# Fitting a helical minibinder to inorganic diphosphatase

The starting design is a 79-residue minibinder that lays its second helix across a largely helical patch of its target, an inorganic diphosphatase from the Terrabacteria group. All structures and binding effects here are model predictions, so experiments might show something different.

Target sequence: MSSFENNAFFWQKLDTLYLSSKLVIDRPRNTCHYKYSNMIYPVDYGYLNDTTGSDQAPIDVFKGSEKSNLVQAVVISADILKKDCEVKLLIGCNEEEEHDILEFLNQTEFQKAVLIRRGNDVPEWAVND

Starting binder sequence: SLYDMNKNFKSKEEAIEEYSKILEALLKEAEKEKDEDEIRKLKVLIYLASFYLRYVTGGKYKDQRVKNLFEKADDYLNQ

Computed backbone of the complex, before any changes:
């Protein structure tokens, strides 16, 4: 199967990682970034306990205002000062919050993030009788 | 086992029936469970059973039983 597809099975794995883990919010919405006081978190930010992300720390999560148990999107960041790429999950984020998260992450010339939205939850063949 | 999702069902109808039974049983168990760790495990199982039921039905809800199961699963998962 081609790895180019944005399909339901990839998002099922992300949903399962979220549902099987405890979410810990340690940067509530409207608080300052620990290093840059003018960077205000647009939504709750935290991590999934007992997971391992790209930097050997737990997987990070932006938790928006909508109730959801689905990973609606991910952001992938590249930071040339930290010399890393990170994947962060977006849970319960509406479109305005997604925009605000990208704006929050893209404030400097040293880091850029792209947002990848969830694809179809069900393959096309599965929608027919 | 958690579930045998890779098991080859003989028909679409058989798969729908089996996943419906699994999801119904899990939702009934979830009504009684109060332990947070067990609730987390049940949420994963309910999500997966609902996912595969949506997968085999294609998300098309002709059967009211199946539609009701999806609604109950969504309600439980969004608590």
């Amino acid at each position: 199967m081609s790895s180019f597809e944005n399909n339901a099975f990839f998002w099922q794995k992300l949903d399962t990682l979220y549902l099987s883990s405890k979410l810990v919010i340690d940067r509530p919405r409207n608080t300052c970034h620990y290093k840059y006081s003018n960077m205000i978190y647009p939504v709750d930010y935290g991590y999934l306990n007992d997971t391992t992300g790209s930097d050997q720390a737990p997987i990070d999560v932006f938790k928006g205002s909508e109730k959801s148990n689905l990973v609606q999107a991910v952001v992938i960041s590249a930071d040339i000062l930290k010399k890393d790429c990170e994947v962060k999950l977006l849970i319960g984020c509406n479109e305005e919050e997604e925009h605000d998260i990208l704006e929050f992450l893209n404030q400097t010339e040293f880091q850029k993030a792209v947002l990848i939205r969830r694809g179809n939850d069900v393959p096309e063949w599965a929608v027919n009788d | 086992s958690l579930y045998d999702m890779n098991k080859n069902f003989k028909s679409k109808e058989e798969a729908i029936e089996e996943y419906s039974k699994i999801l119904e049983a899990l939702l009934k168990e979830a009504e009684k469970e109060k332990d947070e760790d067990e609730i987390r495990k049940l949420k994963v199982l309910i999500y997966l059973a609902s996912f595969y039921l949506r997968y085999v039905t294609g998300g098309k809800y002709k059967d009211q039983r199946v539609k009701n199961l999806f609604e109950k699963a969504d309600d439980y998962l969004n608590q």

At one end of the binder's helix 2, Arg40 and Val44 rest on the target stretch from Leu19 to Lys22. In the middle, binder Tyr47, Leu48, Phe51 and Tyr52 surround target Gln12, with Tyr47 also hydrogen bonding to target Asp15. Farther along, binder Tyr55 meets target Phe9, Pro123 and Trp125.

At the edges, Leu77 and Asn78 of the binder's helix 3 hydrogen bond to target Asn69, while binder Lys12 and Lys60 reach target Asn128 and Asp129, respectively. Each design below applies one or more swaps to the current lead, meaning the best binder so far.

## The tip of helix 3 and the flanks of helix 2

Given L77V, predicted binding to the target rises sharply. Binder Leu77, near the end of helix 3, offers only a backbone hydrogen bond to target Asn69. Valine keeps that bond and also nestles against target Leu19. Next door, binder Asn78 gains contact with target Ser68 and a hydrogen bond to the Asn69 backbone, and the backbone of binder Gln79 bonds to Asn69 too. The shorter side chain seems to let the whole tip settle closer. This design becomes the current lead.

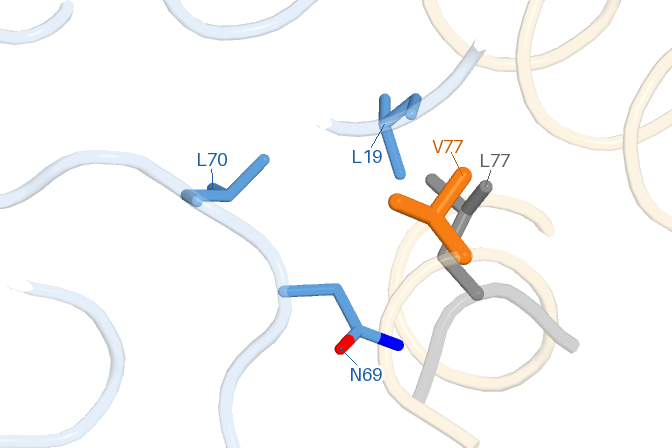
L77V beside target Leu19, Asn69 and Leu70, with the old side chain in gray, the new one in orange and target residues in blue. Each close-up shows one of several predicted models, with close polar atoms joined by dashes; a bond that most other predictions lack is treated as absent in the text.

I'd call D37E+Y55R a predicted loser for binding the target. Binder Asp37 only grazes target Lys22, and glutamate finds no lasting partner. At the other end of helix 2, Arg55 lies against target Phe9 and Ala126 and forms a backbone hydrogen bond with Trp125, where the tyrosine had rested. Binder Tyr52 loses its bond to target Gln12. Removing the ring may be the cost, but this design cannot separate the two swaps.

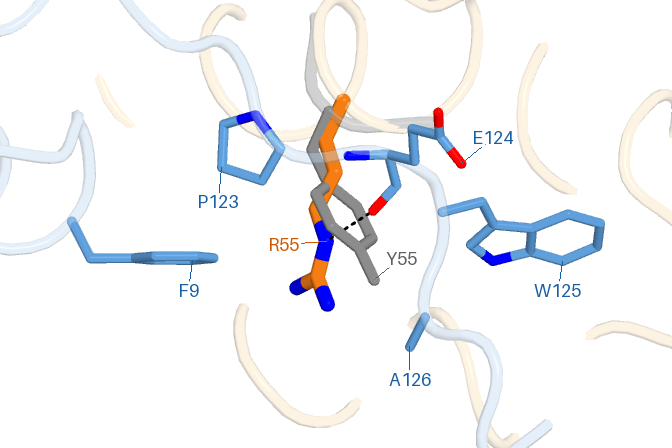
Y55R with target Phe9 and the stretch from Pro123 to Ala126.

According to the structural model, K43W+G59V greatly decreases binding to the target. Binder Lys43 on helix 2 lightly brushes target Leu19 and Asn69, as binder Gly59 in the following loop does target Val122. After the swaps, the binder cannot be placed reliably. Tryptophan could crowd the interface, or valine could strain a loop that needs glycine's flexibility, but there is no dependable structure to check either idea against.

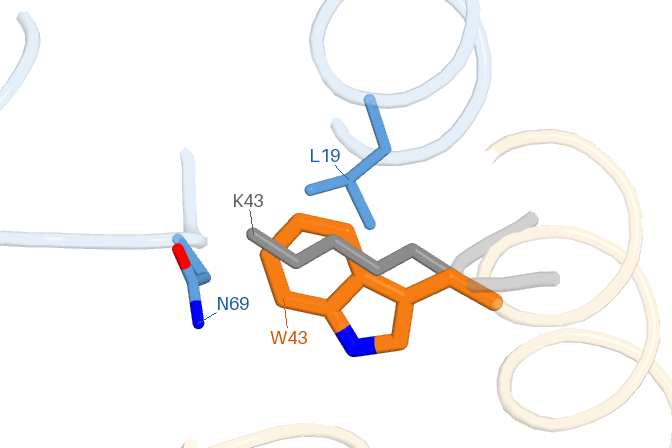
K43W near target Leu19 and Asn69.

## The aromatic center and the polar edges

Should F51S be made, recognition of the target is expected to deteriorate. Binder Phe51, in the middle of the interface, covers target Ala8, Phe9 and Gln12, whereas serine only just reaches Gln12. Binder Tyr52 loses its bond to that glutamine, and binder Tyr55 trades target Trp125 for Val122. A small polar side chain probably leaves too much of this greasy patch uncovered.

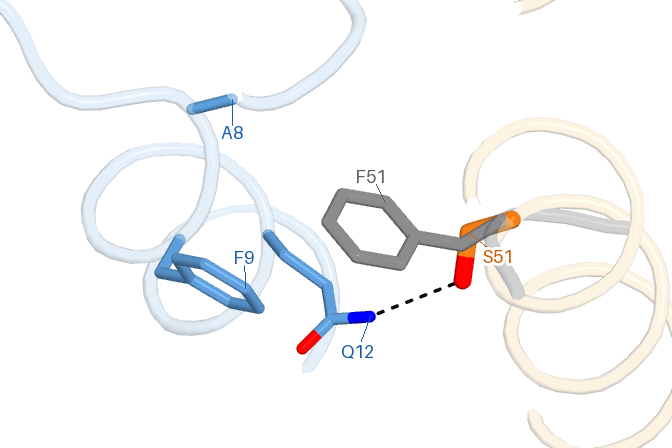
F51S facing target Ala8, Phe9 and Gln12.

If the binder undergoes N78S, its complex with the target is predicted to form much less readily. In the current lead, Asn78 sits against target Ser68 and hydrogen bonds to the backbone of target Asn69. With serine, the model settles on no trustworthy arrangement of the two proteins. Serine can make hydrogen bonds too, so the longer reach of the asparagine amide may be what this loop needs.

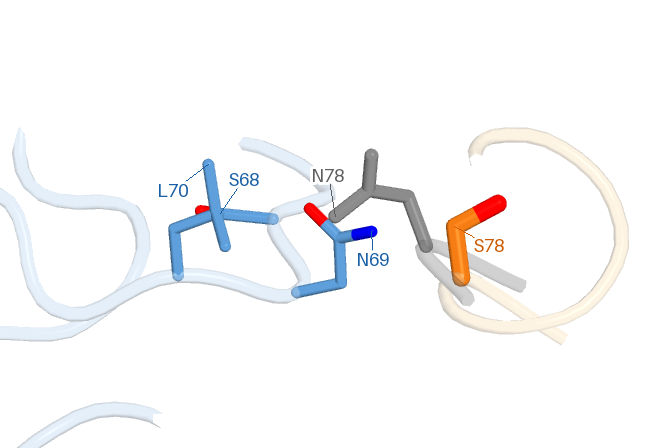
N78S alongside target Ser68, Asn69 and Leu70.

With K12E+Y47F, computed binding drops steeply. Binder position 12, on helix 1, has no stable target contact in the current lead or after the swap. Phe47 keeps the tyrosine's contacts with target Gln12, Asp15, Leu19 and Leu70, but has no hydroxyl to bond with Asp15. Binder Arg40, Tyr52 and Asn78 also lose their respective contacts with target Ser21, Gln12 and Ser68. The missing hydroxyl is the natural suspect, although the charge reversal on helix 1 may contribute.

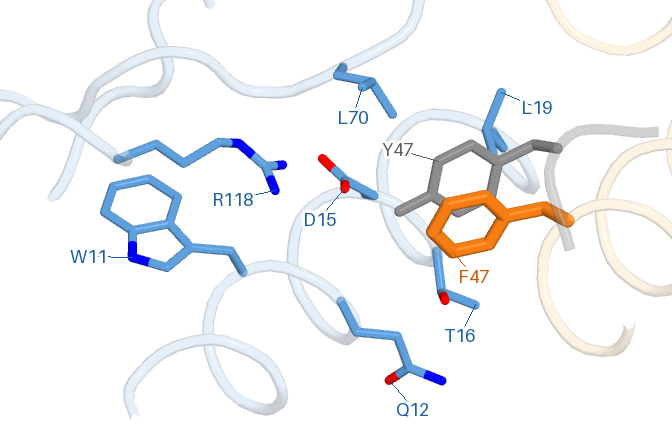
Y47F among target residues including Gln12, Asp15, Leu19 and Leu70.

I'd expect R40V to be a loser for binding. Binder Arg40, early in helix 2, stretches along target Ser20, Ser21 and Lys22, despite sharing the lysine's positive charge. Valine removes that repulsion but reaches only Ser20, and a new contact between binder Tyr55 and target Ala126 does not make up the difference. Arginine's length appears to be worth the awkward charge.

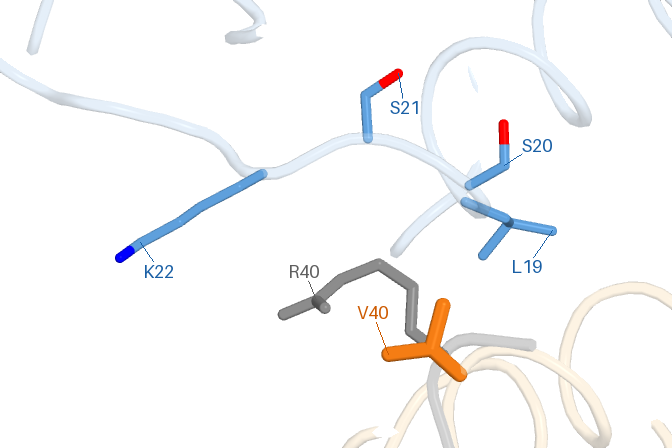
R40V next to target Leu19, Ser20, Ser21 and Lys22.

## The N-terminal loop and the side of helix 3

In the model, N6P+D74M increases binding to the target. Binder position 6, in the opening loop, makes no sustained contact as either residue. On helix 3, Asp74 has none either, while methionine skims target Leu70. Binder Tyr55 slips off target Trp125. These small changes hardly explain the gain. Proline may stiffen the loop, or methionine may suit a nearby leucine better than a carboxylate does. Both swaps pass into the current lead, with the credit unresolved.

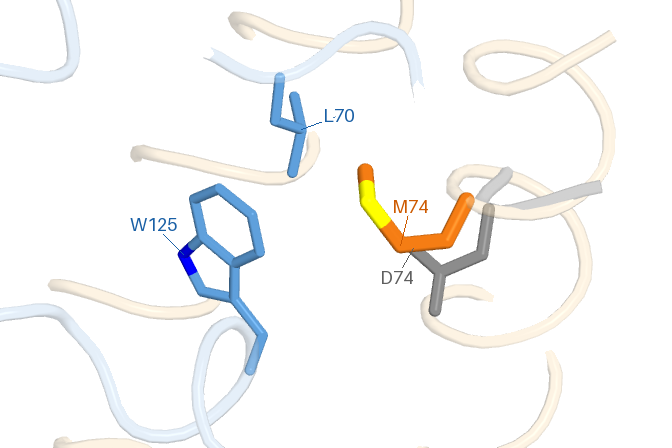
D74M with target Leu70 and Trp125.

Should Y3N be made, modelled recognition of the target will worsen. Binder Tyr3, in the same loop, has a glancing contact with target Ser20 that asparagine lacks. So faint a contact is a thin explanation, and the ring may also help support the binder's own structure.

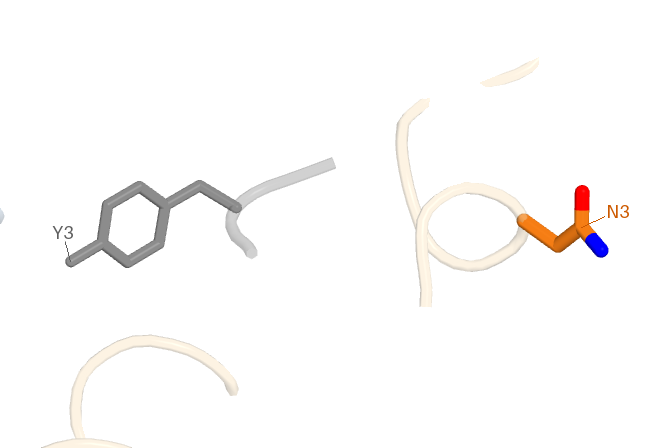
Y3N, with the old binder laid onto the new pose and no target residue close enough to draw.

## Around the target's Gln12

If the binder takes on F51N+R54P, the complex is expected to form far less readily. Asn51 keeps contact with target Gln12 but gives up Ala8 and Phe9. Binder position 54 has no firm contact before or after, yet proline inside a helix removes a backbone hydrogen bond and could bend helix 2. The binder shifts on the target, and its Leu48 and Tyr52 both let go of Gln12. Either swap could be responsible.

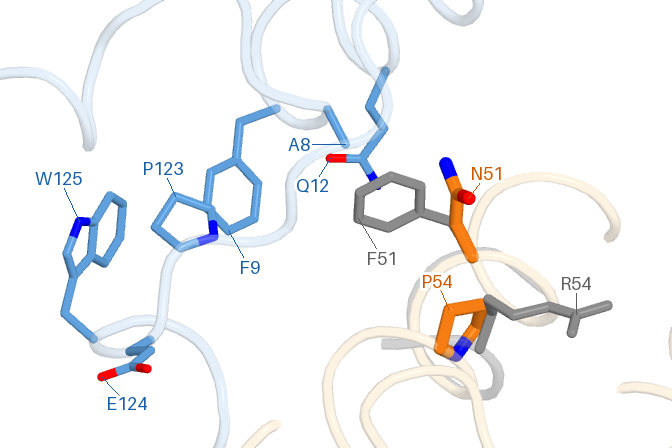
F51N+R54P with target Ala8, Phe9, Gln12 and Pro123 to Trp125.

I'd call L48V a heavy loser for predicted binding. Binder Leu48 presses against target Gln12, while valine only grazes Gln12 and Thr16, and the hydrogen bond from binder Tyr52 disappears. Valine is shorter and less comfortable in mid-helix, and either trait could matter. The same exchange helps at position 77, a reminder that the effect of a conservative swap depends on its surroundings.

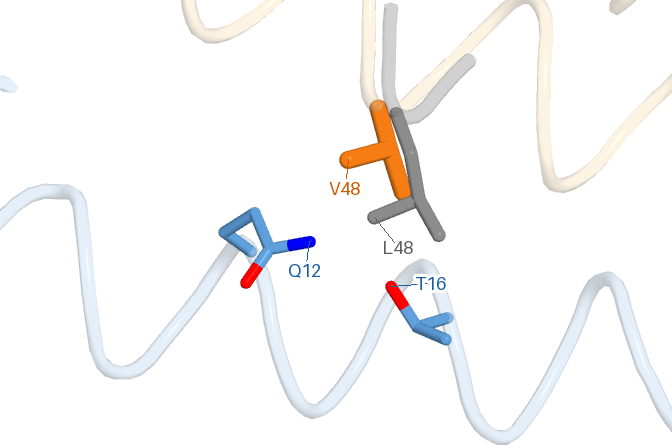
L48V opposite target Gln12 and Thr16.

According to the model, F51W strengthens binding. Tryptophan covers the same target residues as phenylalanine, namely Ala8, Phe9 and Gln12, and binder Tyr55 regains its contact with target Trp125. The broader double ring plausibly fills this patch more completely. Trp51 joins Pro6, Met74 and Val77 in the current lead.

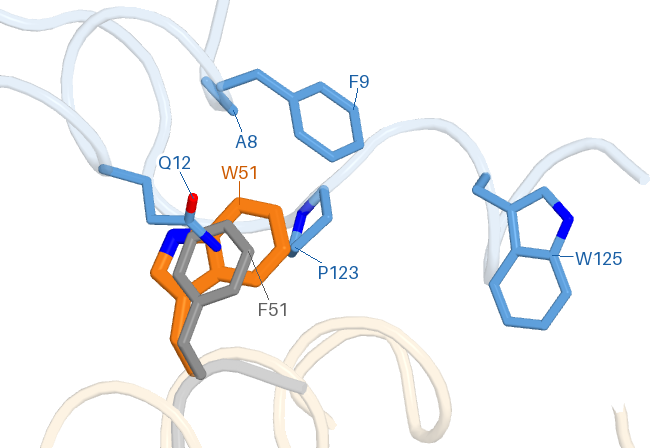
F51W with target Ala8, Phe9, Gln12, Pro123 and Trp125.

## The rim by the target's Leu70 and Ser20

Should M74R be made, recognition of the target is predicted to continue about unaltered. In the current lead, Met74 now rests against target Leu70. Arginine gives that up, while binder Tyr3 gains a firmer contact with target Ser20. The two changes may offset each other, or the methionine contact may simply count for little. The current lead keeps Met74.

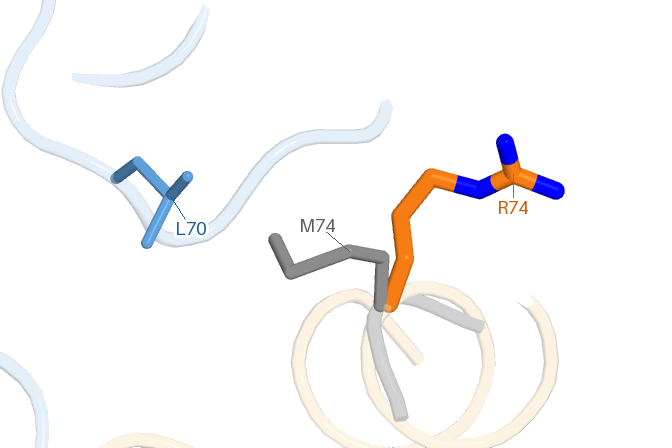
M74R near target Leu70.

If the binder undergoes R40H, the modelled complex forms much less readily. Binder Arg40 lies along target Ser20 and Ser21, and histidine exchanges those contacts for a hydrogen bond to the backbone of target Leu19. As with valine, the shorter side chain seems unable to cover this edge, and a new hydrogen bond is no guarantee of a better design.

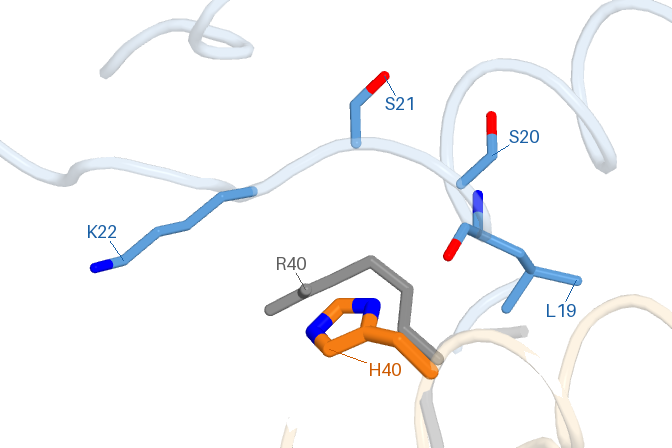
R40H beside the target stretch from Leu19 to Lys22.

## The aromatic face of helix 2

Given Y55R alone, predicted binding drops. Binder Tyr55 sits among target Phe9, Pro123 and Trp125, but arginine retains only Phe9, and binder Leu48 loses target Gln12. This cluster of nonpolar rings appears to prefer another ring to a flexible, charged chain. That also makes Y55R a plausible contributor to the earlier D37E+Y55R result.

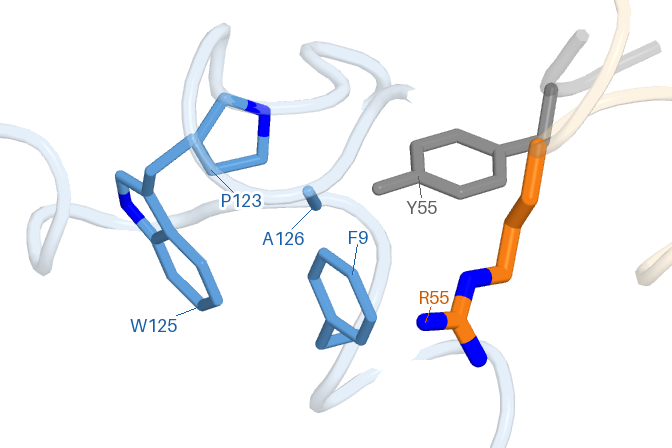
Y55R with target Phe9, Pro123, Trp125 and Ala126.

I'd call Y55S a loser for computed binding. Serine holds none of the tyrosine's contacts with target Phe9, Pro123 and Trp125, and finds no replacements. Both side chains carry a hydroxyl, so the size and ring surface of tyrosine are probably what count here.

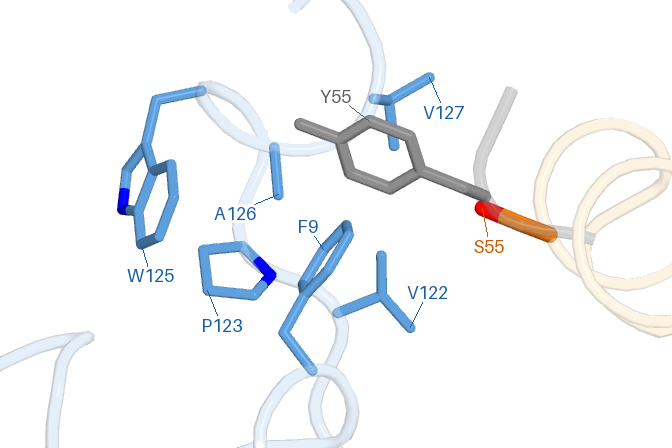
Y55S with target residues including Phe9, Pro123 and Trp125.

The structural model has Y47S greatly decreasing binding. Binder Tyr47 spans target Gln12, Asp15, Leu19 and Leu70, whereas serine merely brushes Leu19 and makes no bond to Asp15. Binder Leu48 also comes away from Gln12. Together with the design containing Y47F, this suggests that the site wants both a ring and a hydroxyl held at its far end.

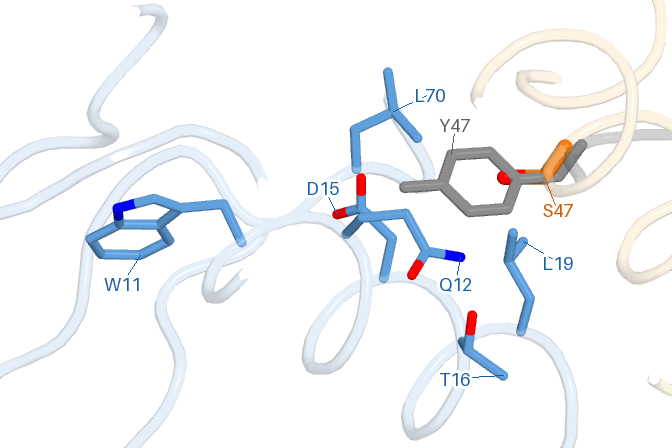
Y47S amid target Trp11, Gln12, Asp15, Thr16, Leu19 and Leu70.

Should K43Y+V56F be made, predicted recognition of the target will deteriorate. Tyr43 keeps the lysine's faint contact with target Leu19 but not Asn69, and Phe56 skims target Trp125 where valine skimmed Ala126. Binder Lys60 gains a hydrogen bond to the Ala126 backbone, but binder Arg40 loses target Ser21 and binder Tyr55 loses Trp125. One or both new rings may disturb their neighbors without finding a snug site themselves.

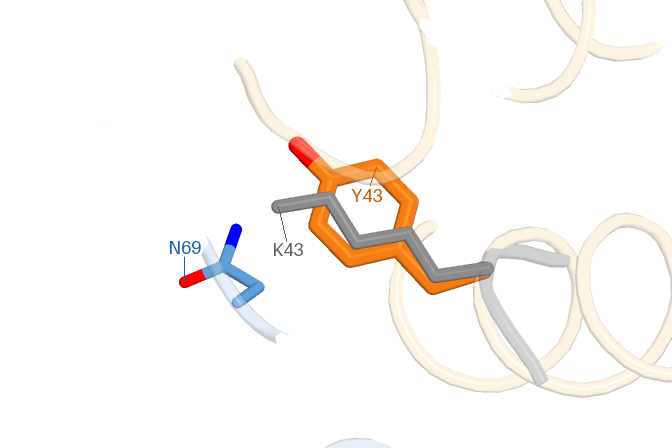
K43Y near target Asn69.

If the binder undergoes W51Y, its complex with the target is expected to form far less readily. Tyrosine stays against target Gln12 but loses the tryptophan's contacts with Ala8 and Phe9. Since phenylalanine reaches both, a smaller ring is unlikely to be the whole story. The added hydroxyl may be unwelcome on this nonpolar patch.

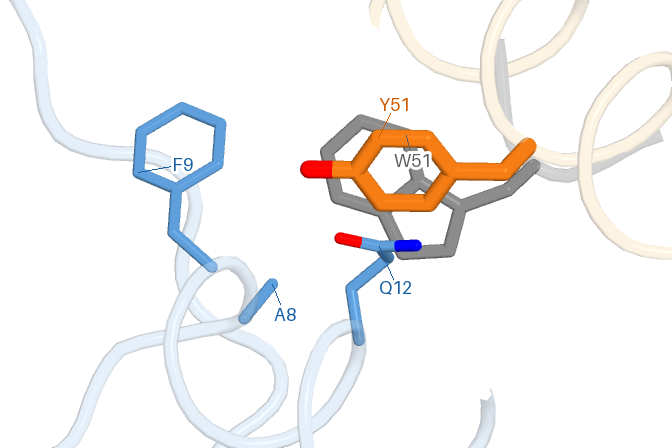
W51Y facing target Ala8, Phe9 and Gln12.

## The whole interface

The best design overall carries N6P+F51W+D74M+L77V. It is predicted to bind far better than the starting design, and its interface is modelled with confidence.

Final binder sequence: SLYDMPKNFKSKEEAIEEYSKILEALLKEAEKEKDEDEIRKLKVLIYLASWYLRYVTGGKYKDQRVKNLFEKAMDYVNQ

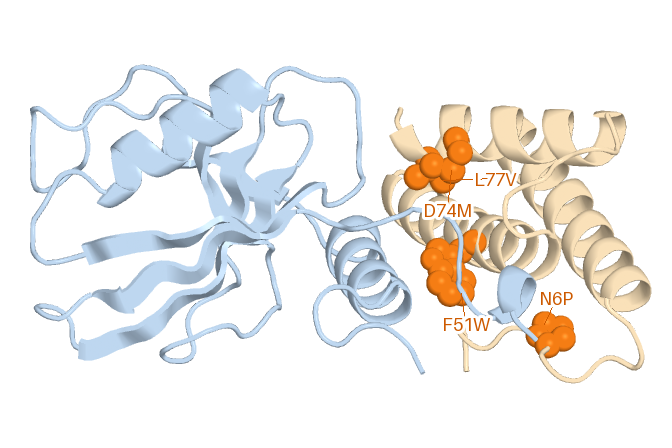
The final complex, with the target in pale blue, the binder in pale orange and the side chains changed by N6P+F51W+D74M+L77V as orange spheres.

The predictions favor a binder whose helix 2 presents a particular set of rings. Position 47 does best as tyrosine, lying against target Leu19 and Leu70 while bonding to Asp15. Position 51 favors tryptophan, followed by phenylalanine, over target Ala8 and Phe9. Position 55 favors tyrosine among target Phe9, Pro123 and Trp125.

Around those rings, reach seems to matter, with leucine at binder position 48 meeting target Gln12 and arginine at 40 following target Ser20 and Ser21. In the final model, binder Val44 also rests on target Leu19 and Ser20, and binder Arg54 forms a salt bridge with target Asp121, though neither is tested on its own. Helix 3 supplies a second anchor, where the predictions prefer a compact valine at 77 against target Leu19 and an asparagine at 78 bonded to the backbone of target Asn69. Binder Pro6 and Met74 help as a pair, although position 74 accepts arginine about as well.

The same predictions argue against shrinking the contact residues of helix 2, putting serine or tyrosine at 51, or putting arginine at 55. Proline within helix 2 and extra bulk at 43, 56 or 59 also look risky, though that evidence comes only from paired swaps.